Redesigning an antibody against archaeal translation initiation factor 1A

Target, archaeal translation initiation factor 1A (possibly a single domain): MPGEEEAYESDAEPPEGGEEFRVRLPRRNEGELFGIADQLLGASRIKVMCADGKTRMARIPGKMKKRMWIREGDLVIIRPWKFQDEKSDVLWRYTKTQASYLSRRKLLPKEIDIF

Starting antibody Fv, heavy-chain and light-chain variable domains: VH: QVQLVQSGAEVKKPGSSVKVSCKASGGDFSLSVIGWVRQAPGQGLEWVGSVPVRFRTPNYARKFQGRVTITADKSSNIAYMELTSLRFEDTAVYYCARFYYRRNRYRSYSPDDDKDVWGQGTTVTVSS VL: QSALTQPPSASGSPGQSVTISCTGTYNNKGFNNYISWYQQHAGKVPKLMIFEVNKRPSGVPDRFSGSKSGNTASLTVSGLQAEDEADYYCSSSRFLFRSIVFGGGTKLTVL

The two are predicted to dock like this:
Amino acid sequence: MPGEEEAYESDAEPPEGGEEFRVRLPRRNEGELFGIADQLLGASRIKVMCADGKTRMARIPGKMKKRMWIREGDLVIIRPWKFQDEKSDVLWRYTKTQASYLSRRKLLPKEIDIF
Amino acid sequence: QVQLVQSGAEVKKPGSSVKVSCKASGGDFSLSVIGWVRQAPGQGLEWVGSVPVRFRTPNYARKFQGRVTITADKSSNIAYMELTSLRFEDTAVYYCARFYYRRNRYRSYSPDDDKDVWGQGTTVTVSS
Amino acid sequence: QSALTQPPSASGSPGQSVTISCTGTYNNKGFNNYISWYQQHAGKVPKLMIFEVNKRPSGVPDRFSGSKSGNTASLTVSGLQAEDEADYYCSSSRFLFRSIVFGGGTKLTVL
């Protein structure tokens, strides 16, 4: 297994239990990262504590705004902008059940595993 | 075993500043949330501020906003609290603590991961 | 965050149960269940007894229990022992301890 990020880098094995636990993981080849929603900034912006140790501003794309109710402490997937690494887009929000599942299966990097 | 050791007692004049240090040993300092709590003589506990060391995004109680700075140095495992424009009512014991954050149920890094760890306290006396 | 109100004192005889209340307004924006209880003996540092309303850290006896109903959290100490005589503080916090409010404290006397 890879070093301290073993759970993050492994293929997502079928979870014990039902199909709802086949959850999306960040695609590293597309620059995607786990993050924790730290602070809601308004105007569809949040401050995210990212798995790489950086804090970024993340925007919720308008097309996803109605489908995504992000609260402080939620686990998310973000993608940093190509030429402004301090900014990012939110791609996904996990439920508390999904985040706890990922934590239990050691699929979260230790840096953001608060679940 | 995680331990927090604070700098020694200070006697300060009104209007001056104090900077208290808190050195962590054991555990993973970079994954900690370090908080500062004070207790005036005969009084209860009062939160001053906190910093998640990993992200260095401190938060302060409103009454201290503008007078307090909380920092953490991952390379030395030391957190600091600086309080400026000292007043007589700032006389207190100042504690640093690693607040219980979340247990990592599957990757324990210390036997103390499910409890707070408190420093011994630093007495700051503000007098003329 | 709102102030947290505790009775200034409580008492009980050895072997009895004592309940200490902590009343306030809890913010329910996702983190209102971050309620903790601390024990502080005279001249000593505080010790975490209960976190997340009703969970005990390792090493805390199960005679310490916590609960919440409405705007009131409670710490119950059953099988009261002389060593339980201390000050007890509740606290309410936000995610990552972004803010913390302590109650005023309750002096528990064992008769």
């Amino acid at each position: 297994m890879p070093g301290e990020e073993e759970a993050y880098e492994s293929d997502a094995e079928p979870p014990e239990g039902g199909e709802e636990f086949r959850v999306r993981l960040p695609r590293r080849n597309e620059g995607e990262l786990f993050g924790i929603a730290d602070q809601l900034l308004g105007a569809s912006r949040i401050k995210v504590m990212c798995a790489d140790g950086k804090t970024r501003m993340a925007r919720i794309p308008g097309k996803m705004k109605k489908r995504m109710w992000i609260r402080e402490g939620d686990l998310v997937i973000i993608r940093p902008w190509k030429f402004q690494d301090e900014k990012s887009d939110v791609l996904w929000r996990y439920t508390k059940t999904q985040a706890s599942y990922l934590s239990r299966r050691k699929l979260l990097p230790k840096e953001i595993d608060i679940f | 075993q995680v331990q927090l050791v604070q700098s020694g007692a200070e006697v300060k004049k009104p209007g001056s500043s104090v900077k208290v240090s808190c050195k962590a040993s054991g555990g993973d300092f970079s994954l900690s949330v370090i908080g500062w709590v004070r207790q005036a003589p005969g009084q209860g506990l009062e939160w001053v501020g906190s910093v998640p060391v990993r992200f260095r995004t401190p938060n302060y109680a409103r009454k201290f906003q503008g007078r307090v700075t909380i920092t953490a140095d991952k390379s030395s495992n030391i957190a600091y609290m600086e309080l400026t424009s000292l007043r007589f009512e700032d006389t207190a014991v100042y504690y640093c603590a690693r607040f219980y954050y979340r247990r990592n149920r599957y990757r324990s890094y210390s036997p103390d991961d499910d409890k707070d760890v408190w420093g011994q306290g630093t007495t700051v006396t503000v007098s003329s | 965050q709102s102030a947290l109100t505790q009775p200034p004192s409580a008492s009980g005889s050895p072997g009895q149960s004592v309940t200490i209340s902590c009343t306030g307004t809890y913010n329910n924006k996702g983190f209102n269940n971050y309620i903790s209880w601390y024990q502080q003996h005279a001249g000593k540092v505080p010790k975490l007894m209960i976190f997340e309303v009703n969970k005990r850290p390792s090493g805390v006896p199960d005679r310490f229990s916590g609960s919440k109903s409405g705007n009131t959290a409670s710490l119950t100490v059953s099988g009261l022992q002389a060593e339980d005589e201390a000050d007890y503080y509740c606290s309410s916090s936000r995610f990552l301890f972004r803010s913390i409010v302590f109650g005023g404290g309750t002096k528990l006397t064992v008769l």

The site on the target includes strand residues I36, D38, M49, G53, K54 and G73, loop residues E72 and I114, and helical residues S103, R104, K110 and E111. The antibody meets it with heavy-chain loops CDR-H2 and CDR-H3 and light-chain loop CDR-L3. Numbering runs sequentially along each chain and follows no antibody scheme.

All structures and effects here come from computation, and none from experiment. Each round alters the incumbent, the best design so far, and is compared with it.

1. Problem: What does light-chain F31→K, in CDR-L1, do? Solution: Predicted affinity holds steady, and the incumbent stays. Neither the phenylalanine nor the lysine keeps a lasting contact with the target, so trading an aromatic ring for a positive charge probably goes unfelt at the interface.

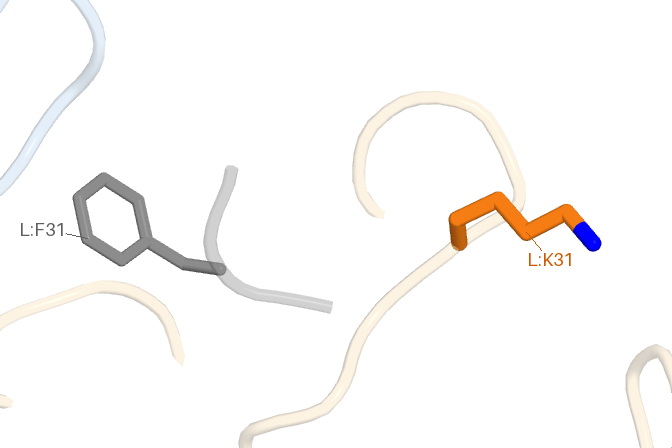
Light-chain F31→K, with the old side chain in gray and the new in orange; target residues, blue in these close-ups, are too distant to appear here. Dashes in these pictures mark polar contacts in a single prediction; the description keeps to bonds found in a majority of the models.

2. Problem: How does heavy-chain R107→Q, in CDR-H3, fare? Solution: There is no real shift in predicted affinity, and the change is dropped. The arginine only grazes target E4, A7 and K106, while the glutamine forms a hydrogen bond to target D113. A polar contact at this margin of the interface may be worth little more than the bonds to water it replaces.

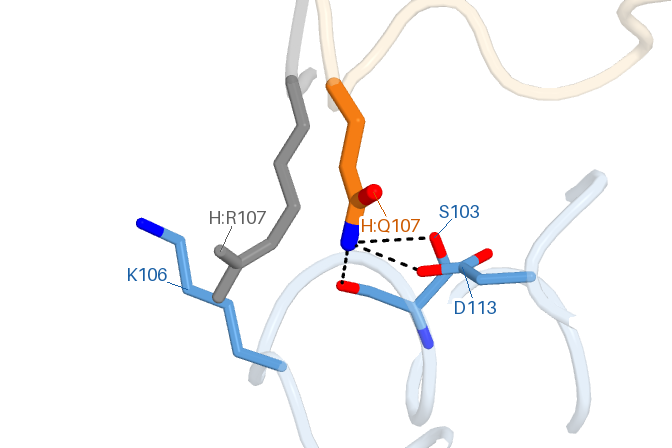
Heavy-chain R107→Q, shown with target S103, K106 and D113.

3. Problem: What follows from heavy-chain Y106→L, in CDR-H3? Solution: Predicted affinity stays level, so the tyrosine remains. Its ring rests against target S103 and R104, whereas leucine finds no stable partner. Meanwhile heavy-chain R103 comes to lie against target G73 and makes a backbone-to-backbone hydrogen bond with target I114. Either the tyrosine contributes little, or the loop's new contacts offset its loss.

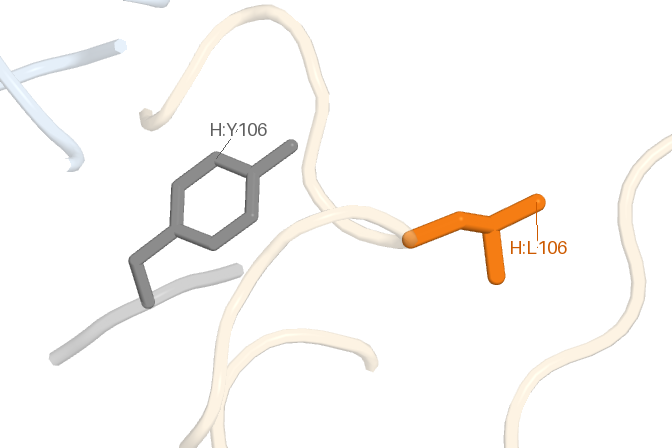
Heavy-chain Y106→L, with no target residue near enough to be drawn.

4. Problem: What happens with light-chain F95→I + L96→F, in CDR-L3? Solution: Predicted affinity rises sharply, and this design becomes the incumbent. Before, F95 covers target I36, M49, G73 and I114, and L96 touches only M49. Afterwards, F96 covers target I36, M49 and I114, while I95 lies against target D38 and E72. Heavy-chain R54 also gains a salt bridge to target E111, and heavy-chain Y101 a hydrogen bond to that residue's backbone. A ring may fit the hydrophobic patch better from position 96, but the changes come together, so neither can take the credit alone.

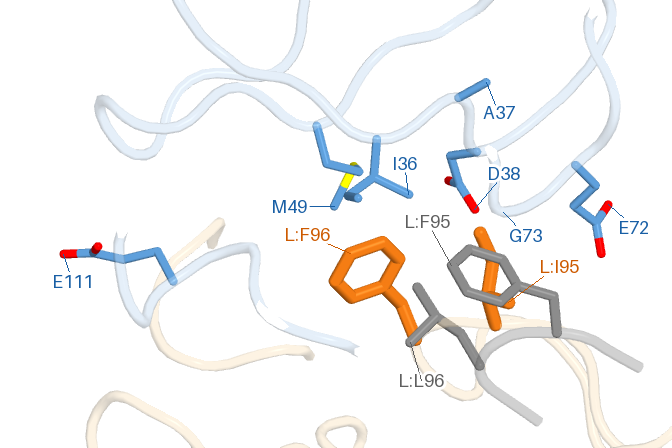
Light-chain F95→I + L96→F, shown with target residues including I36, D38, M49 and E72.

5. Problem: What is the effect of heavy-chain F55→L + R102→S, in CDR-H2 and CDR-H3? Solution: Predicted affinity falls steeply, and the pair is discarded. In the incumbent, F55 sits against target M49, G53 and K54, and R102 against target D113. The variant cannot be placed on the target with any certainty, so its contacts are unknown. Both side chains shrink, and losing the ring, the long basic arm or both could be responsible.

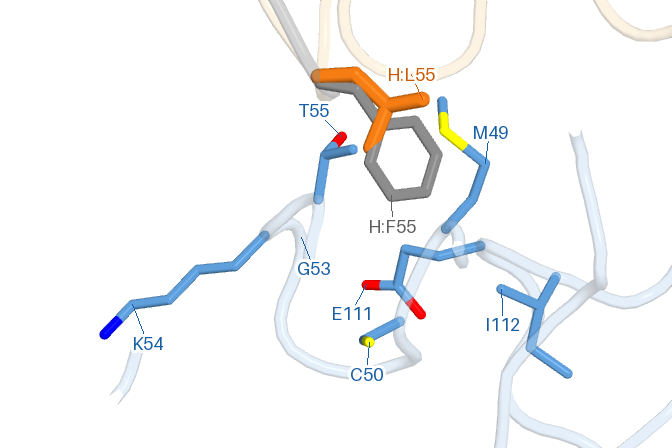
Heavy-chain F55→L, laid onto the incumbent's pose, with target residues including M49, G53 and K54.

6. Problem: Where does heavy-chain R54→H + light-chain I95→N lead? Solution: It brings a large fall in predicted affinity, and the incumbent stands. In CDR-H2, histidine still touches target G53 and E111 and adds hydrogen bonds to the backbone of target A51 and G53, but arginine's salt bridge to E111 is gone. In CDR-L3, asparagine hydrogen-bonds to target D38 in place of isoleucine's packing on D38 and E72. Heavy-chain F55 trades target K54 for C50 and I112, and heavy-chain Y101 loses its bond to the E111 backbone. New hydrogen bonds may not repay lost nonpolar contact, though the two changes cannot be separated.

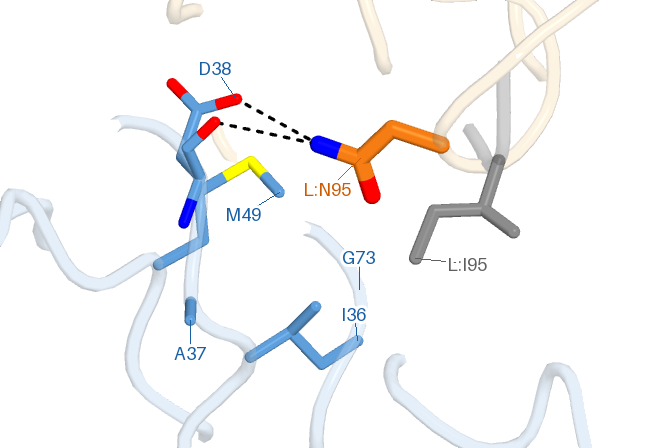
Light-chain I95→N, shown with target residues including I36, D38 and M49.

7. Problem: What does heavy-chain R54→Q do by itself? Solution: Predicted affinity is essentially unchanged, and arginine is kept. Glutamine preserves the packing on target G53 and E111 without the salt bridge, and light-chain I95 slips off target E72. The charge pair therefore seems dispensable, and its loss alone is unlikely to explain round 6.

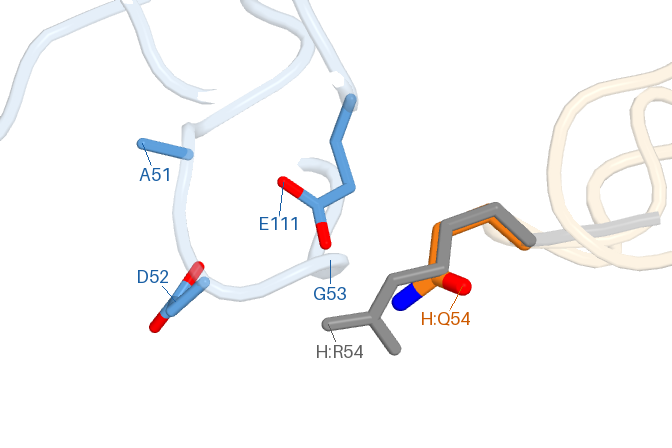
Heavy-chain R54→Q, shown with target A51, D52, G53 and E111.

8. Problem: How does the design respond to heavy-chain F55→W? Solution: Predicted affinity rises, making this the new incumbent. Tryptophan keeps phenylalanine's contacts with target M49, G53 and K54, extends to E111 and I112, and hydrogen-bonds to the backbone of C50. The pose shifts: heavy-chain R54 gives up its salt bridge and bonds to the backbone of target A51, while heavy-chain R102 bonds to that of target K110. The indole probably suits this spot because it offers both a broader surface and an NH donor, which phenylalanine lacks.

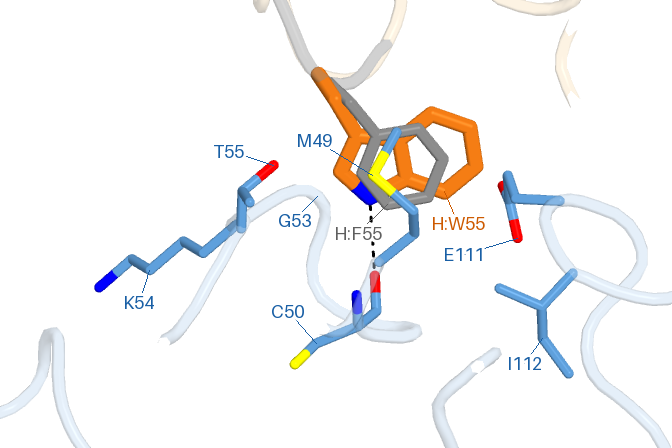
Heavy-chain F55→W, shown with target residues including M49, C50, G53, K54, E111 and I112.

9. Problem: With tryptophan next door, what does heavy-chain R54→Q do? Solution: Predicted affinity neither rises nor falls appreciably, and the incumbent is retained. Glutamine lies against target G53 and E111 as arginine does, but lacks the hydrogen bond to the A51 backbone. Heavy-chain Y106 also leaves target R104. As in round 7, arginine's polar contact appears to add little.

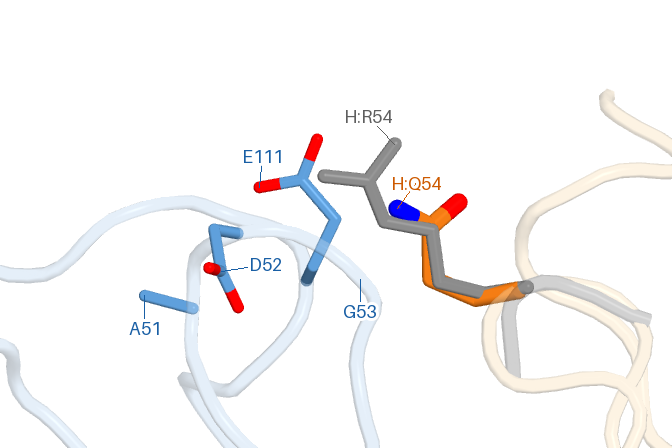
Heavy-chain R54→Q in the W55 background, shown with target A51, D52, G53 and E111.

10. Problem: What comes of heavy-chain R54→F? Solution: A rise in predicted affinity makes this variant the incumbent. The hydrogen bond to the target A51 backbone disappears, but the ring spreads over target A51 and D52 as well as G53 and E111. Heavy-chain T57 gains a hydrogen bond to target T55, while heavy-chain R102 loses its packing on target K110. Glycine leaves the target's backbone exposed here, and a flat ring plausibly covers it better than a flexible polar chain.

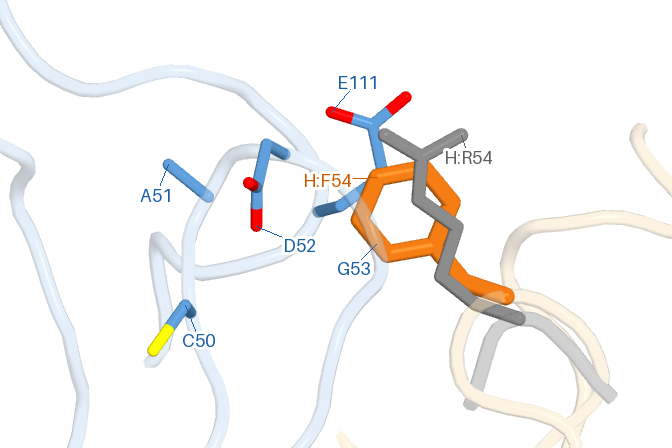
Heavy-chain R54→F, shown with target C50, A51, D52, G53 and E111.

11. Problem: How does heavy-chain R107→G turn out? Solution: Predicted affinity remains about where it is, and the change is not adopted. Arginine now just brushes target S103, R104 and F115, and glycine holds no contact. Together with round 2, this suggests the side chain at 107 carries little of the interface.

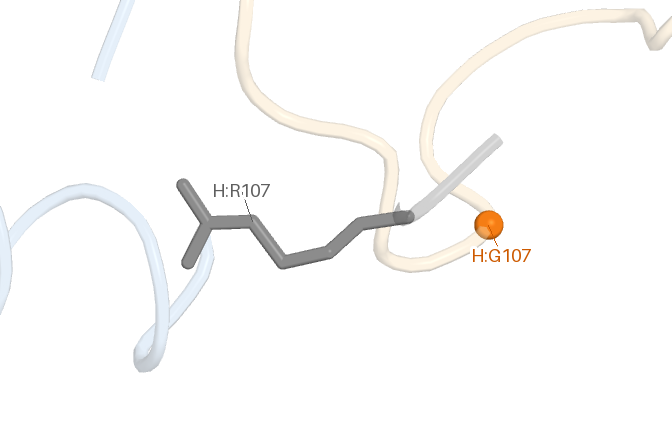
Heavy-chain R107→G, with no target residue within drawing range.

12. Problem: What results from heavy-chain Y101→Q, in CDR-H3? Solution: The predicted affinity is much the same, so tyrosine stays. Glutamine still touches target I114 but loses tyrosine's packing and backbone hydrogen bond at target E111. Heavy-chain R103 now bonds to that backbone instead, and heavy-chain N104 bonds to the backbone of target S103 and D113 while losing its packing on target F115. Heavy-chain W55 also parts from target E111. The loop seems able to compensate by rearranging.

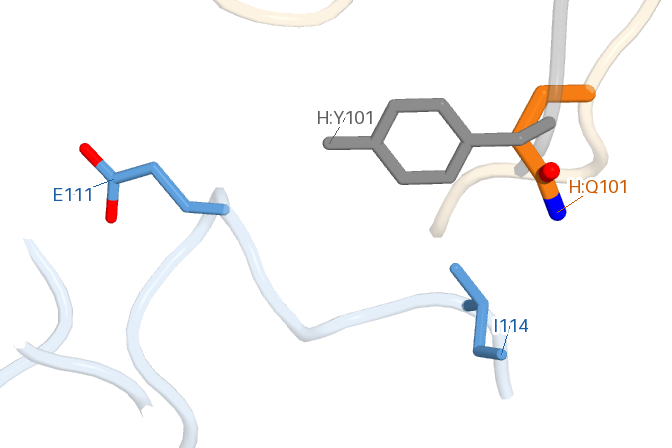
Heavy-chain Y101→Q, shown with target E111 and I114.

13. Problem: What does the added hydroxyl of heavy-chain F54→Y do? Solution: It leaves predicted affinity flat, and phenylalanine is kept. Tyrosine still lies over target D52, G53 and E111, with a hydrogen bond to the A51 backbone replacing the packing there. Heavy-chain P52 also reaches target M49. The shared ring is probably what matters, with the extra bond bringing no net benefit.

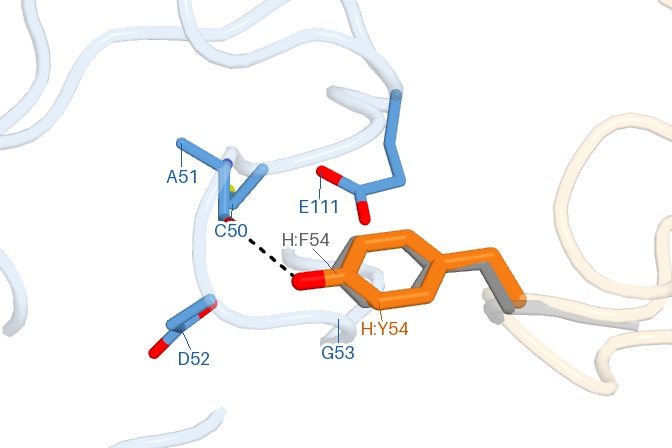
Heavy-chain F54→Y, shown with target C50, A51, D52, G53 and E111.

14. Problem: What is the outcome of heavy-chain W55→T + light-chain R94→G? Solution: Predicted affinity falls a long way, and both are rejected. Threonine touches only target M49 and G53, giving up tryptophan's reach to K54, E111 and I112 and its bond to the C50 backbone. In CDR-L3, glycine removes arginine's salt bridge to target E72. Heavy-chain F54 also loses target D52, and heavy-chain T57 its bond to target T55. Either change could be costly, and their shares are unknown.

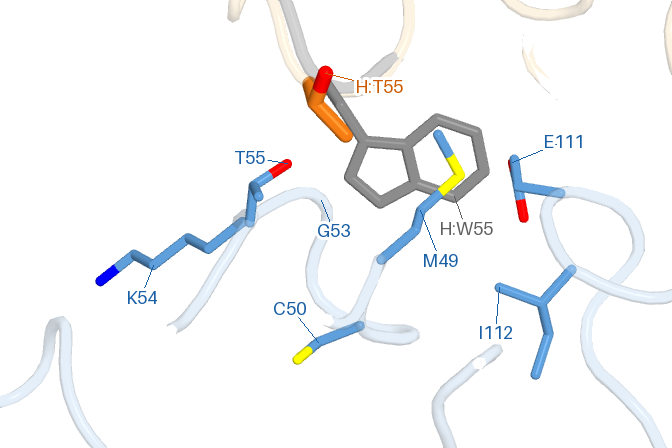
Heavy-chain W55→T, shown with target residues including M49, C50, G53, K54, E111 and I112.

15. Problem: How do heavy-chain F54→L + T57→V, both in CDR-H2, perform? Solution: Predicted affinity falls, leaving the incumbent in place. Leucine keeps target G53 and E111 but does not cover A51 and D52. Valine resembles threonine in shape, yet without a hydroxyl it cannot bond to target T55 and only skims that residue and K47. Heavy-chain W55 loses target E111, and CDR-H3 contacts reshuffle. The result fits a preference for a flat ring at 54, although the missing hydroxyl may contribute too.

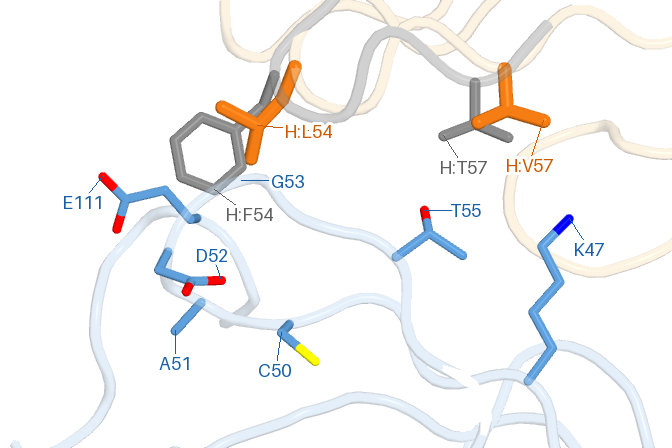
Heavy-chain F54→L + T57→V, shown with target residues including K47, A51, D52, G53, T55 and E111.

16. Problem: What does heavy-chain W55→F do in the present design? Solution: Predicted affinity falls, and tryptophan is retained. Phenylalanine packs against target M49, G53 and I112, but misses K54 and E111 and cannot donate the hydrogen bond to the C50 backbone. Heavy-chain N104 also loses its packing on target F115. This single change mirrors round 8 and supports the indole's advantage with either arginine or phenylalanine beside it.

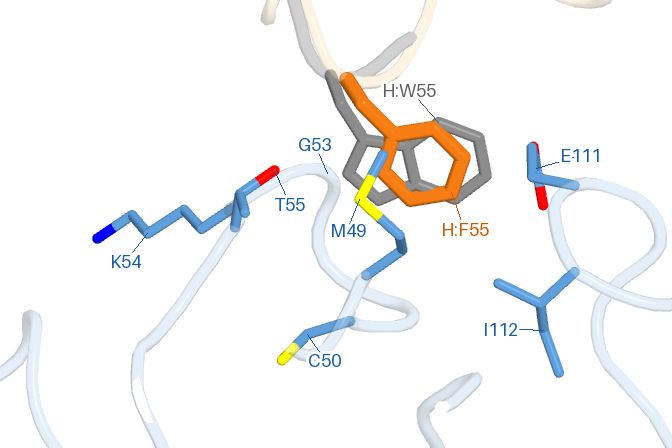
Heavy-chain W55→F, shown with target residues including M49, C50, G53, K54, E111 and I112.

The best design overall is the incumbent from round 10, carrying light-chain F95→I + L96→F and heavy-chain R54→F + F55→W. Its predicted affinity is far above that of the start, and its interface is modelled with confidence.

Final sequence: VH: QVQLVQSGAEVKKPGSSVKVSCKASGGDFSLSVIGWVRQAPGQGLEWVGSVPVFWRTPNYARKFQGRVTITADKSSNIAYMELTSLRFEDTAVYYCARFYYRRNRYRSYSPDDDKDVWGQGTTVTVSS VL: QSALTQPPSASGSPGQSVTISCTGTYNNKGFNNYISWYQQHAGKVPKLMIFEVNKRPSGVPDRFSGSKSGNTASLTVSGLQAEDEADYYCSSSRIFFRSIVFGGGTKLTVL

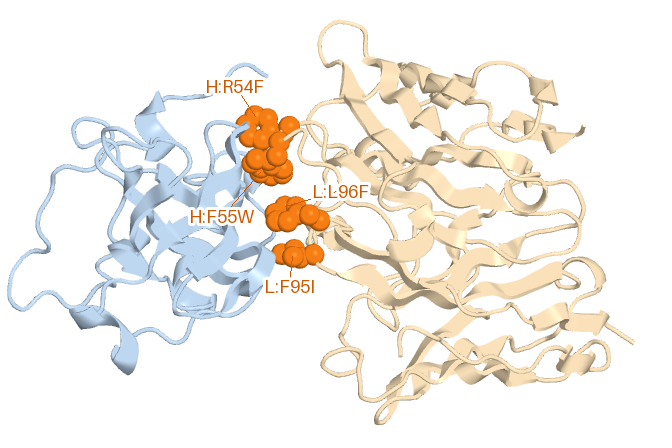
The whole final complex, with the target in pale blue, the antibody in pale orange and the side chains that differ from the start as orange spheres.

What does this target want from a binder? The predictions favor aromatic cover of the surface around target M49 and G53. Heavy-chain 55 does best as tryptophan, which spans from target M49 to I112 and bonds to the C50 backbone. Heavy-chain 54 favors phenylalanine or tyrosine, lying over target D52, G53 and E111. In the light chain, I95 and F96 are favored as a pair, together covering target I36, D38, M49 and I114.

Polar contacts surround this core in the final model. Light-chain R94 and R98 form salt bridges with target E72, R98 also pairs with target D38, heavy-chain D28 pairs with target K110, and heavy-chain T57 bonds to target T55. These are sensible to keep, though none is tested alone. Light-chain 31 and heavy-chain 101, 106 and 107 tolerate the replacements tried, without gain.

The predictions argue against shrinking heavy-chain 55. Leucine at heavy-chain 54 and asparagine at light-chain 95 also warrant caution, though each fares badly only as part of a pair. Adding a hydrogen bond is not enough here: the gains in predicted affinity all come with a ring placed against the target's hydrophobic patch or the backbone next to it.